Interviewer: How does a nanobody grip a site where greasy side chains lie among acidic groups and exposed backbone? Our target is Immunity protein 35 from Pseudonocardiaceae, possibly just one domain of it.

Target: MEVTRADAVERARTALQDHYGKDLHDDELGTVVVQEELVEEYPAAWLVPFASEHFIRTGDLNYALVPSVLLVPKDGSPAHYPPSAIPVVEYLENVASGRTQWLG

Starting nanobody: EVQLQASGGGLVQAGGSLRLSCAASGRTFSRYDMAWFRQAPGKEREFVTAISWSGDPISYTDSVKGRFTISRDNAKNTVYLEMNSLKPEDTAVYYCATIEFLTRGGRIYGIALLYWGQGTQVTVSS

Predicted starting complex, target first:
């Protein structure tokens, strides 16, 4: 069964807990929140944005998380951060076209 | 795949000017938005400014507005930071970076990609 939008949000939240702990908290930036309203669908994956509450409140790029998005493959492969070497849309297109495999 | 080298730093008196350059190598410079960051000793990295792949400035942090100007020359694979009216508070190592903003409706809601290379030291004496 293909990963749904709701599944993608929950998988992203779980992956964030691996990085930020069960409380989804960064000591400098505050609570980390999945931005569910900004989830985007691509042919091979869901793009699931997240942000610190400080950044959401202020818009100040010095408080932005880097990266601020997780990719959740529709085929059930593990959620992962975008590779740093290529733009995220290009990476997703390459996977969807079969030019590359998931790197995460 | 992209390598970034910032240069043009040095020692300058307060009120002075410097122009930083960032040379990129690799095949895809013109596809990236580019940014300048800086880091003073003992402090966290600070965003300074960014420019779109098409050459339009995107943002300046408040402390540099009106004093710093970002530009790029895609034919030379180079991004520039023109710094005027320098203050001691501008003392830092300056880094250029490739950056991929996440936007919706003209608003930045996150950063998908950030990579920077070696920086250049700027020291502003009072």

Designer: It has to cover the nonpolar patches while giving any buried polar group a partner. All structures and binding effects here are model predictions, and experiments could disagree. Numbering runs sequentially along each chain, without an antibody scheme.

Interviewer: In the binder's CDR3 loop, L113 rests against target S84. How does binding shift, if at all, with L113H?

Designer: It shifts upward in the prediction, so this becomes the working design. Histidine keeps the packing and hydrogen-bonds to the S84 backbone, as binder Y32 now does too. A polar side chain probably suits that exposed loop.

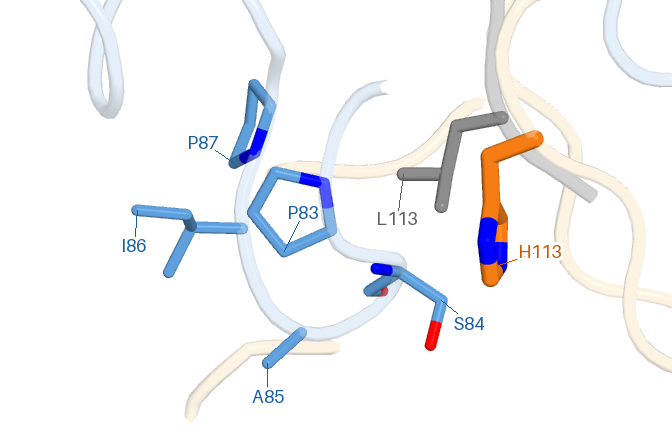
L113H near target S84 and A85, with the old side chain gray, the new one orange and the target blue. In every panel, a dashed line is a polar contact in that particular model; only those that persist from model to model count as bonds in the text.

Interviewer: I only have budget for improvements. Does L102F/I108P/H113D qualify? In CDR3, L102 touches target V69, I108 grazes F55 and L61, and H113 bonds to S84.

Designer: It doesn't; predicted binding drops sharply. The phenylalanine reaches target L47, V69 and V88 and the proline meets L61, but the aspartate leaves S84 for V66. Losing the bonds to S84 may outweigh the added packing.

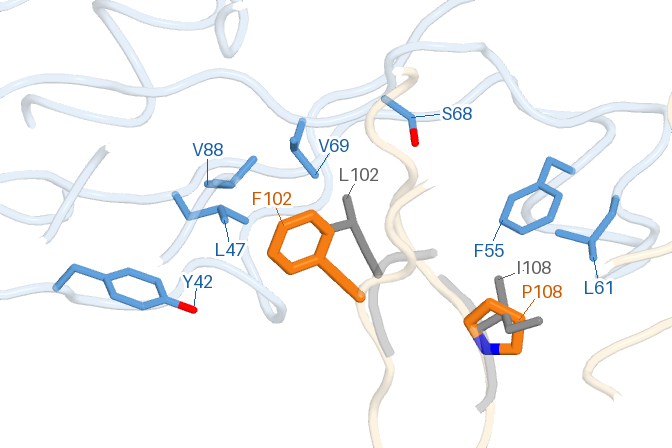
L102F and I108P near target L47, L61, V69 and V88.

Interviewer: R31, in CDR1, forms a salt bridge with target E90. Does R31H diminish binding?

Designer: No, predicted binding is undiminished. Histidine makes no steady contact, so the bridge seems to contribute little. With no gain, R31 stays.

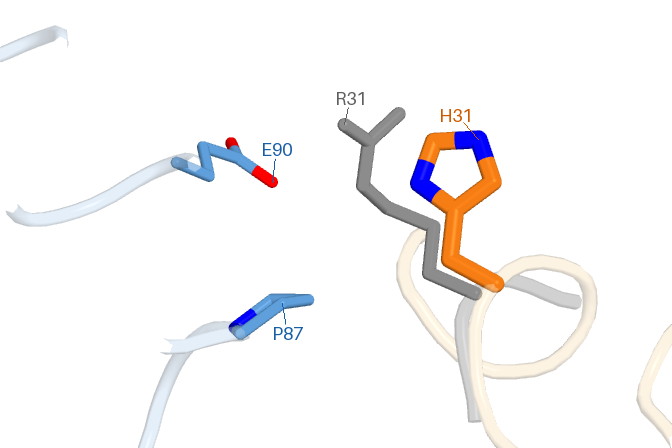
R31H near target P87 and E90.

Interviewer: Does F101E/G110A/L114F gain or lose affinity? In CDR3, F101 lies against target L61, G110 skims F55 and S68, and L114 covers V66.

Designer: It loses a great deal of predicted affinity. The alanine meets target S68 and the new phenylalanine keeps V66, but the glutamate finds no partner. Binder L102, R104 and I111 also lose contacts, suggesting a displaced loop.

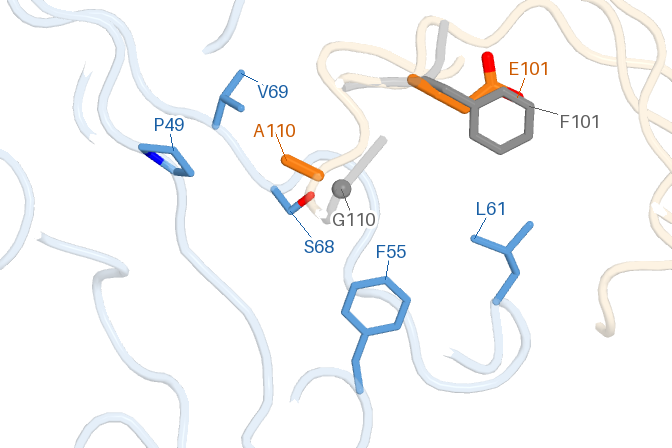
G110A and F101E near target F55, L61 and S68.

Interviewer: Should Y32F/I99A/I108V go into affinity maturation? Y32, in CDR1, bonds to the target backbone at S84 and A85. I99 has no steady contact, and I108 only brushes F55 and L61.

Designer: Yes, it is predicted to boost binding, and all three join L113H in the working design. F32 lies against target I86 and P87, V108 settles on L61, and binder R31 gains contact with P87. A99 stays uninvolved. Closer nonpolar packing may explain the gain, though no mutation can take sole credit.

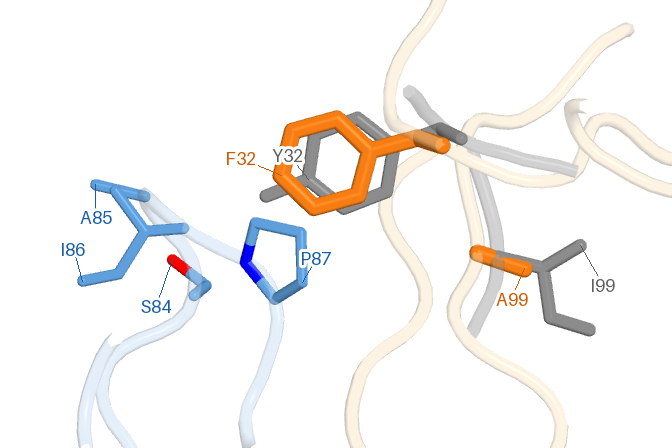
Y32F and I99A near target S84, A85, I86 and P87.

Interviewer: In CDR3, I111 nestles against target A64 and V66 while its backbone bonds to S68. Is the binder worse after I111N?

Designer: Yes, far worse in the model, which cannot place it reliably. Asparagine could still make the backbone bonds, so the likely problem is a polar amide on a greasy patch.

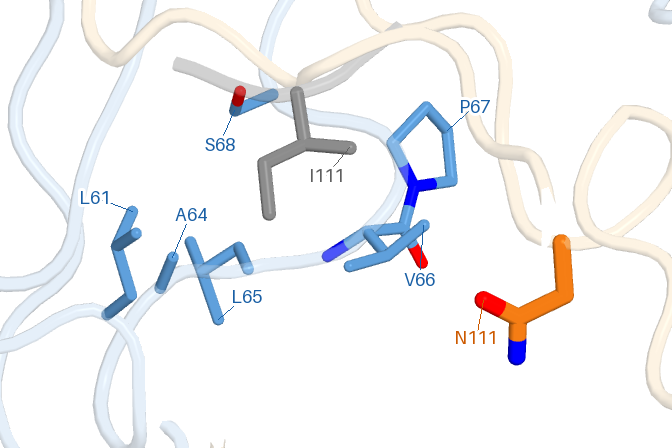
I111N, laid onto the earlier design's pose, near target A64, V66 and S68.

Interviewer: How does binding shift with E100K/R104G/Y109L, all in CDR3? E100 touches target P87 and V88, bonding to the latter's backbone. R104 bonds to L38's backbone and pairs with E40. Y109 covers L38 and P49, with a backbone bond to Q35.

Designer: Predicted binding falls steeply, and no dependable pose emerges. Reversing a charge, removing a side chain and losing a ring probably disturb too much at once.

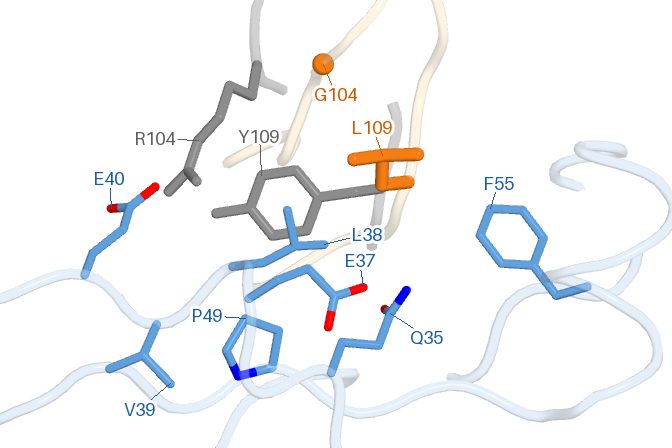
Y109L and R104G near target Q35, L38, E40 and P49.

Interviewer: T28, in CDR1, has no lasting contact with the target. Does T28F earn a place in my budget?

Designer: It doesn't; predicted binding is flat. The ring finds nothing to hold either.

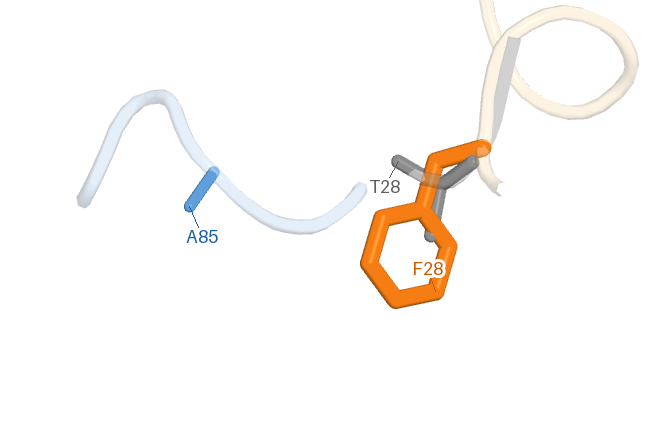
T28F with target A85.

Interviewer: Is binding diminished by R104K alone, given that arginine's links to target L38 and E40?

Designer: No, the prediction is about level, and R104 stays. Lysine merely grazes L38, without the salt bridge or hydrogen bond. Those links seem dispensable, at least with the positive charge kept.

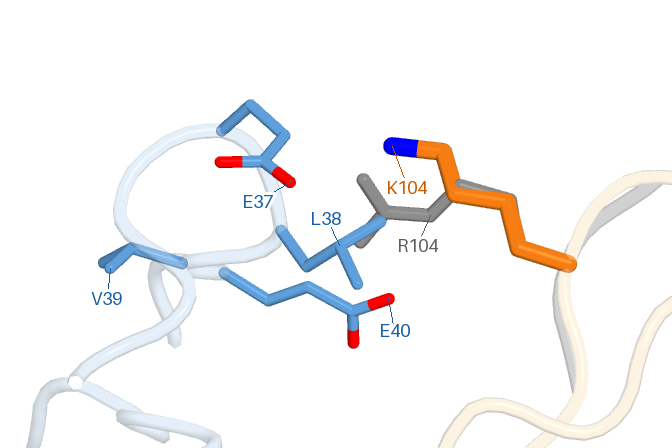
R104K near target L38 and E40.

Interviewer: Does Y109S gain or lose affinity, replacing the ring that covers target L38 and P49?

Designer: It loses predicted affinity. The backbone bond to Q35 survives but the packing goes, which suggests the ring's coverage matters.

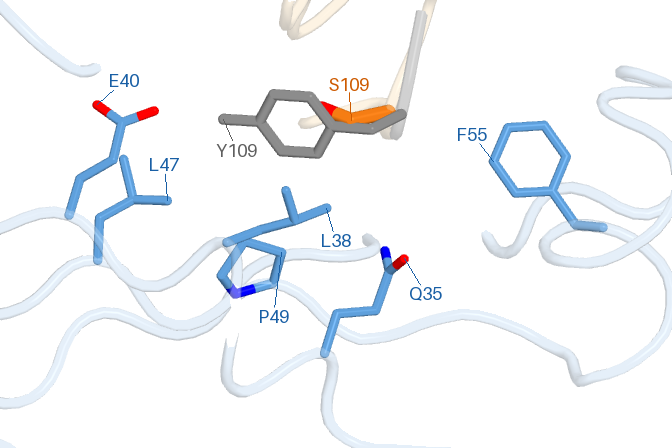
Y109S near target Q35, L38 and P49.

Interviewer: Should E100L go into maturation? The glutamate sits against target P87 and bonds to V88.

Designer: No, it is expected to undermine binding. Leucine keeps P87 but loses V88. It probably falls short because it cannot accept a hydrogen bond from the target backbone.

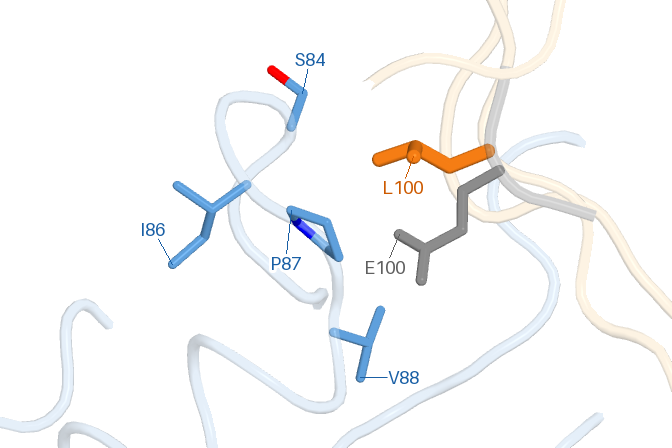
E100L near target P87 and V88.

Interviewer: Is the binder worse after L102Y/R104P/A112L? L102 touches target V69, R104 holds L38 and E40, and A112 lightly meets P67, V69, P82 and V88.

Designer: Yes, it is predicted to bind worse. The tyrosine bonds to target L38 and E40 and the leucine covers V69 and V88, but the proline hardly reaches E40. Binder V108 and Y109 lose contacts too, perhaps because proline or added bulk reshapes CDR3.

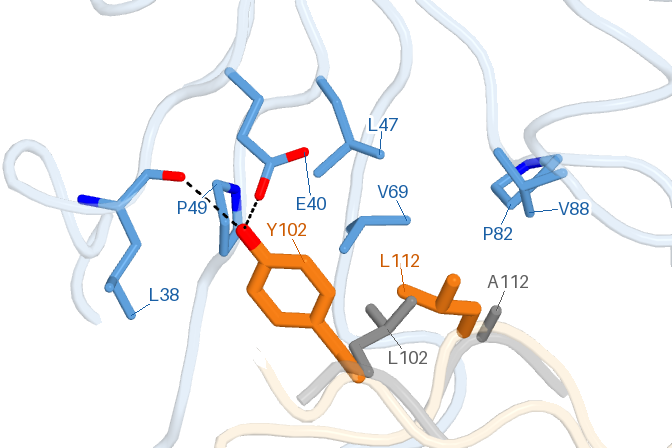
L102Y and A112L near target L38, E40, V69 and V88.

Interviewer: How does L102V/G110Y/A112V shift binding? L102 rests on target V69, while G110 and A112 make only glancing contacts nearby.

Designer: Downward, by the prediction. Y110 spreads over target L47, P49, S68 and V69, and V112 meets V69, P82 and V88. Yet V102 loses contact, and binder R104 leaves L38 and E40. Filling these small positions may push neighbors out of place.

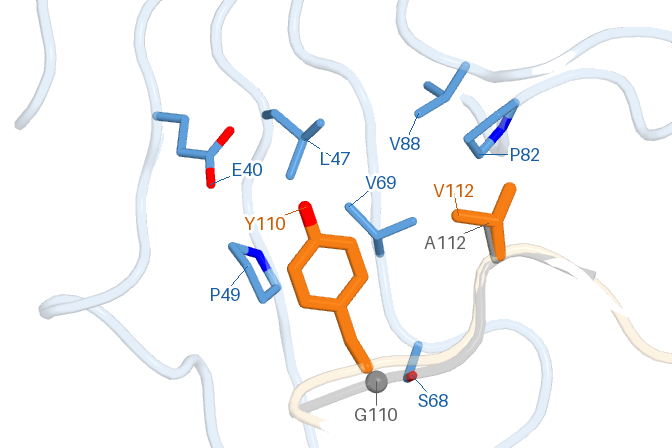
G110Y and A112V near target L47, P49, V69 and V88.

Interviewer: Does R104Y/Y109I/H113T qualify as an improvement? The existing residues hold target L38 and E40, L38 and P49, and S84, respectively.

Designer: It doesn't; computed binding goes down. Y104 and I109 both touch target L38, and T113 touches P82 and S84, but their hold on E40, P49 and Q35 is gone. Losing the ring at 109 may contribute, as with Y109S.

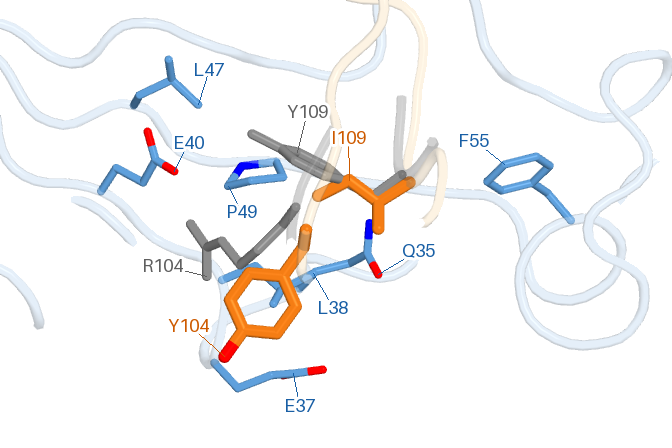
Y109I and R104Y near target Q35, L38, E40 and P49.

Interviewer: Does F101K/R104K/Y109H diminish binding? F101 now only brushes target L61, while R104 and Y109 share L38.

Designer: Yes, severely in the prediction, with no trustworthy pose. R104K was tolerated alone, so suspicion falls on the other two mutations or the combination.

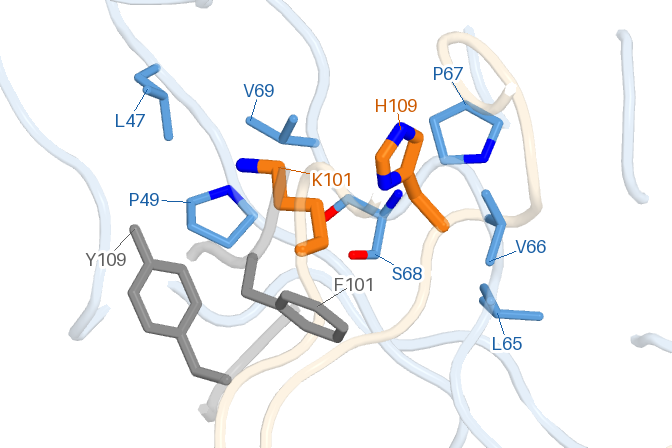
Y109H and F101K, laid onto the earlier design's pose, near target L47, P49 and V66.

Interviewer: At those same positions, facing target L61, L38, E40 and P49, does F101E/R104W/Y109L gain or lose affinity?

Designer: It loses heavily in the model, again without a credible pose. Every variant with a charge at 101 has fared badly, hinting that F101 supports the loop, though it never changes alone.

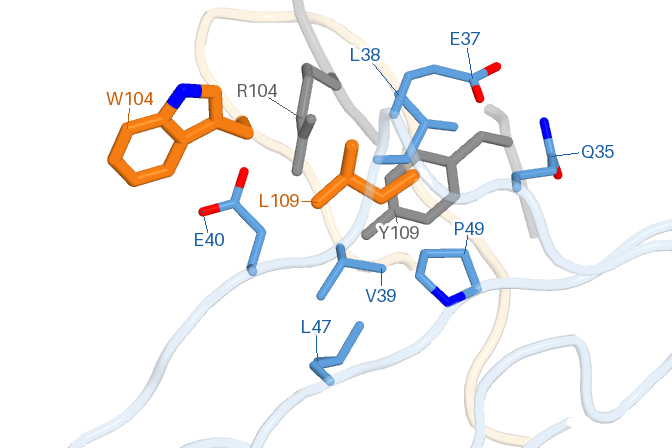
Y109L and R104W near target L38, E40 and P49.

Interviewer: Should F101Y/R104Q/V108H go forward? F101 skims target L61, V108 sits on it, and R104 engages L38 and E40.

Designer: No, it is predicted to weaken binding greatly. Y101 meets target L61 and Q104 keeps L38, but H108 only grazes F55, and binder Y109 loses its bond to Q35. These contacts don't fully explain so large a drop.

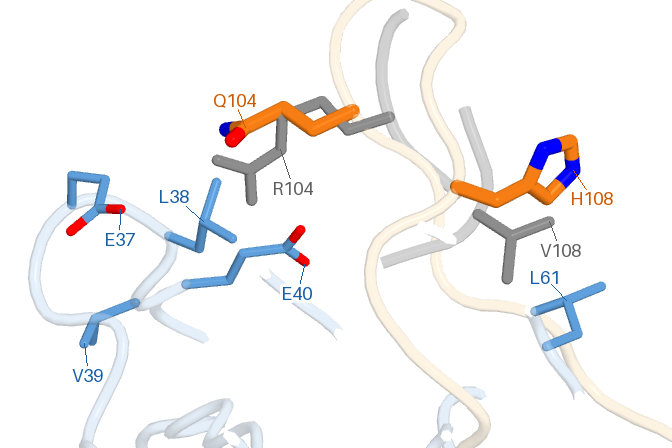
R104Q and V108H near target L38, E40 and L61.

Interviewer: Is the binder worse with I111P, where isoleucine meets target A64, V66 and S68?

Designer: Yes, much worse by prediction, and its placement is uncertain. Proline lacks a backbone NH and restricts the loop. Together with I111N, this suggests the position needs both nonpolar bulk and an ordinary backbone.

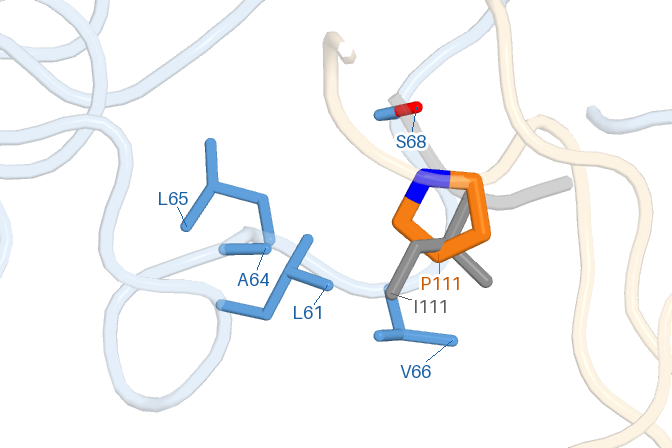
I111P near target A64, V66 and S68.

Interviewer: How does binding shift with E100K alone, replacing the glutamate against target P87 and V88?

Designer: Far downward in the model. Lysine scarcely reaches V88, and binder R104 loses its bond to target L38. Like leucine, lysine cannot accept the hydrogen bond, and its positive charge may add to the cost.

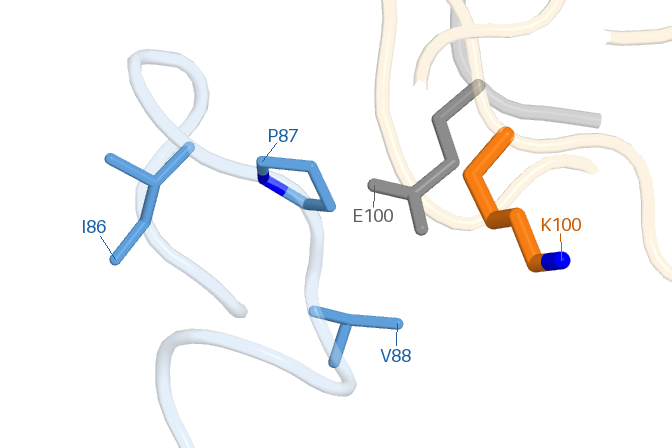
E100K near target P87 and V88.

Interviewer: Which design comes out best overall?

Designer: The one carrying Y32F/I99A/I108V/L113H. It is predicted to bind far better than the starting nanobody, with a confidently modelled interface.

Final sequence: EVQLQASGGGLVQAGGSLRLSCAASGRTFSRFDMAWFRQAPGKEREFVTAISWSGDPISYTDSVKGRFTISRDNAKNTVYLEMNSLKPEDTAVYYCATAEFLTRGGRVYGIAHLYWGQGTQVTVSS

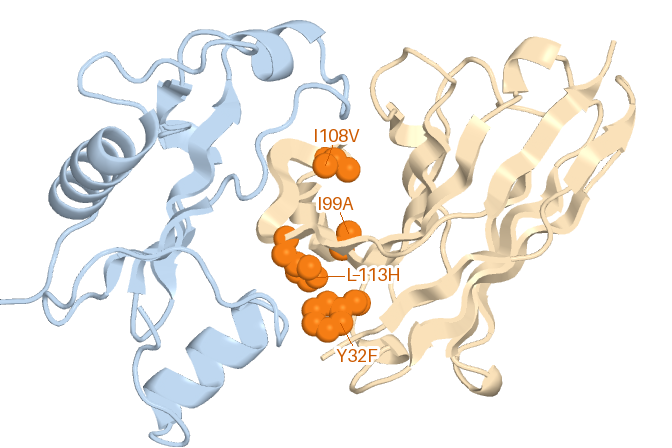
The final complex, with the target pale blue, the binder pale orange and side chains that differ from the start as orange spheres.

Interviewer: So what does this target want from a binder?

Designer: The predictions favor a CDR3 that combines nonpolar packing with backbone hydrogen bonds. The clearest needs are I111 against target A64, V66 and S68, the Y109 ring over target L38 and P49, and E100 as an acceptor for target V88. They also favor histidine at 113 beside target S84 and, as a set with A99, F32 on target I86 and P87 and V108 on target L61.

The salt bridges from binder R31 and R104 look less important, and a ring at 28 adds nothing. The predictions argue against asparagine or proline at 111, leucine or lysine at 100, and losing the tyrosine at 109. More tentatively, since these changes come only in combinations, they discourage charge at 101 and extra bulk at 102, 110 or 112.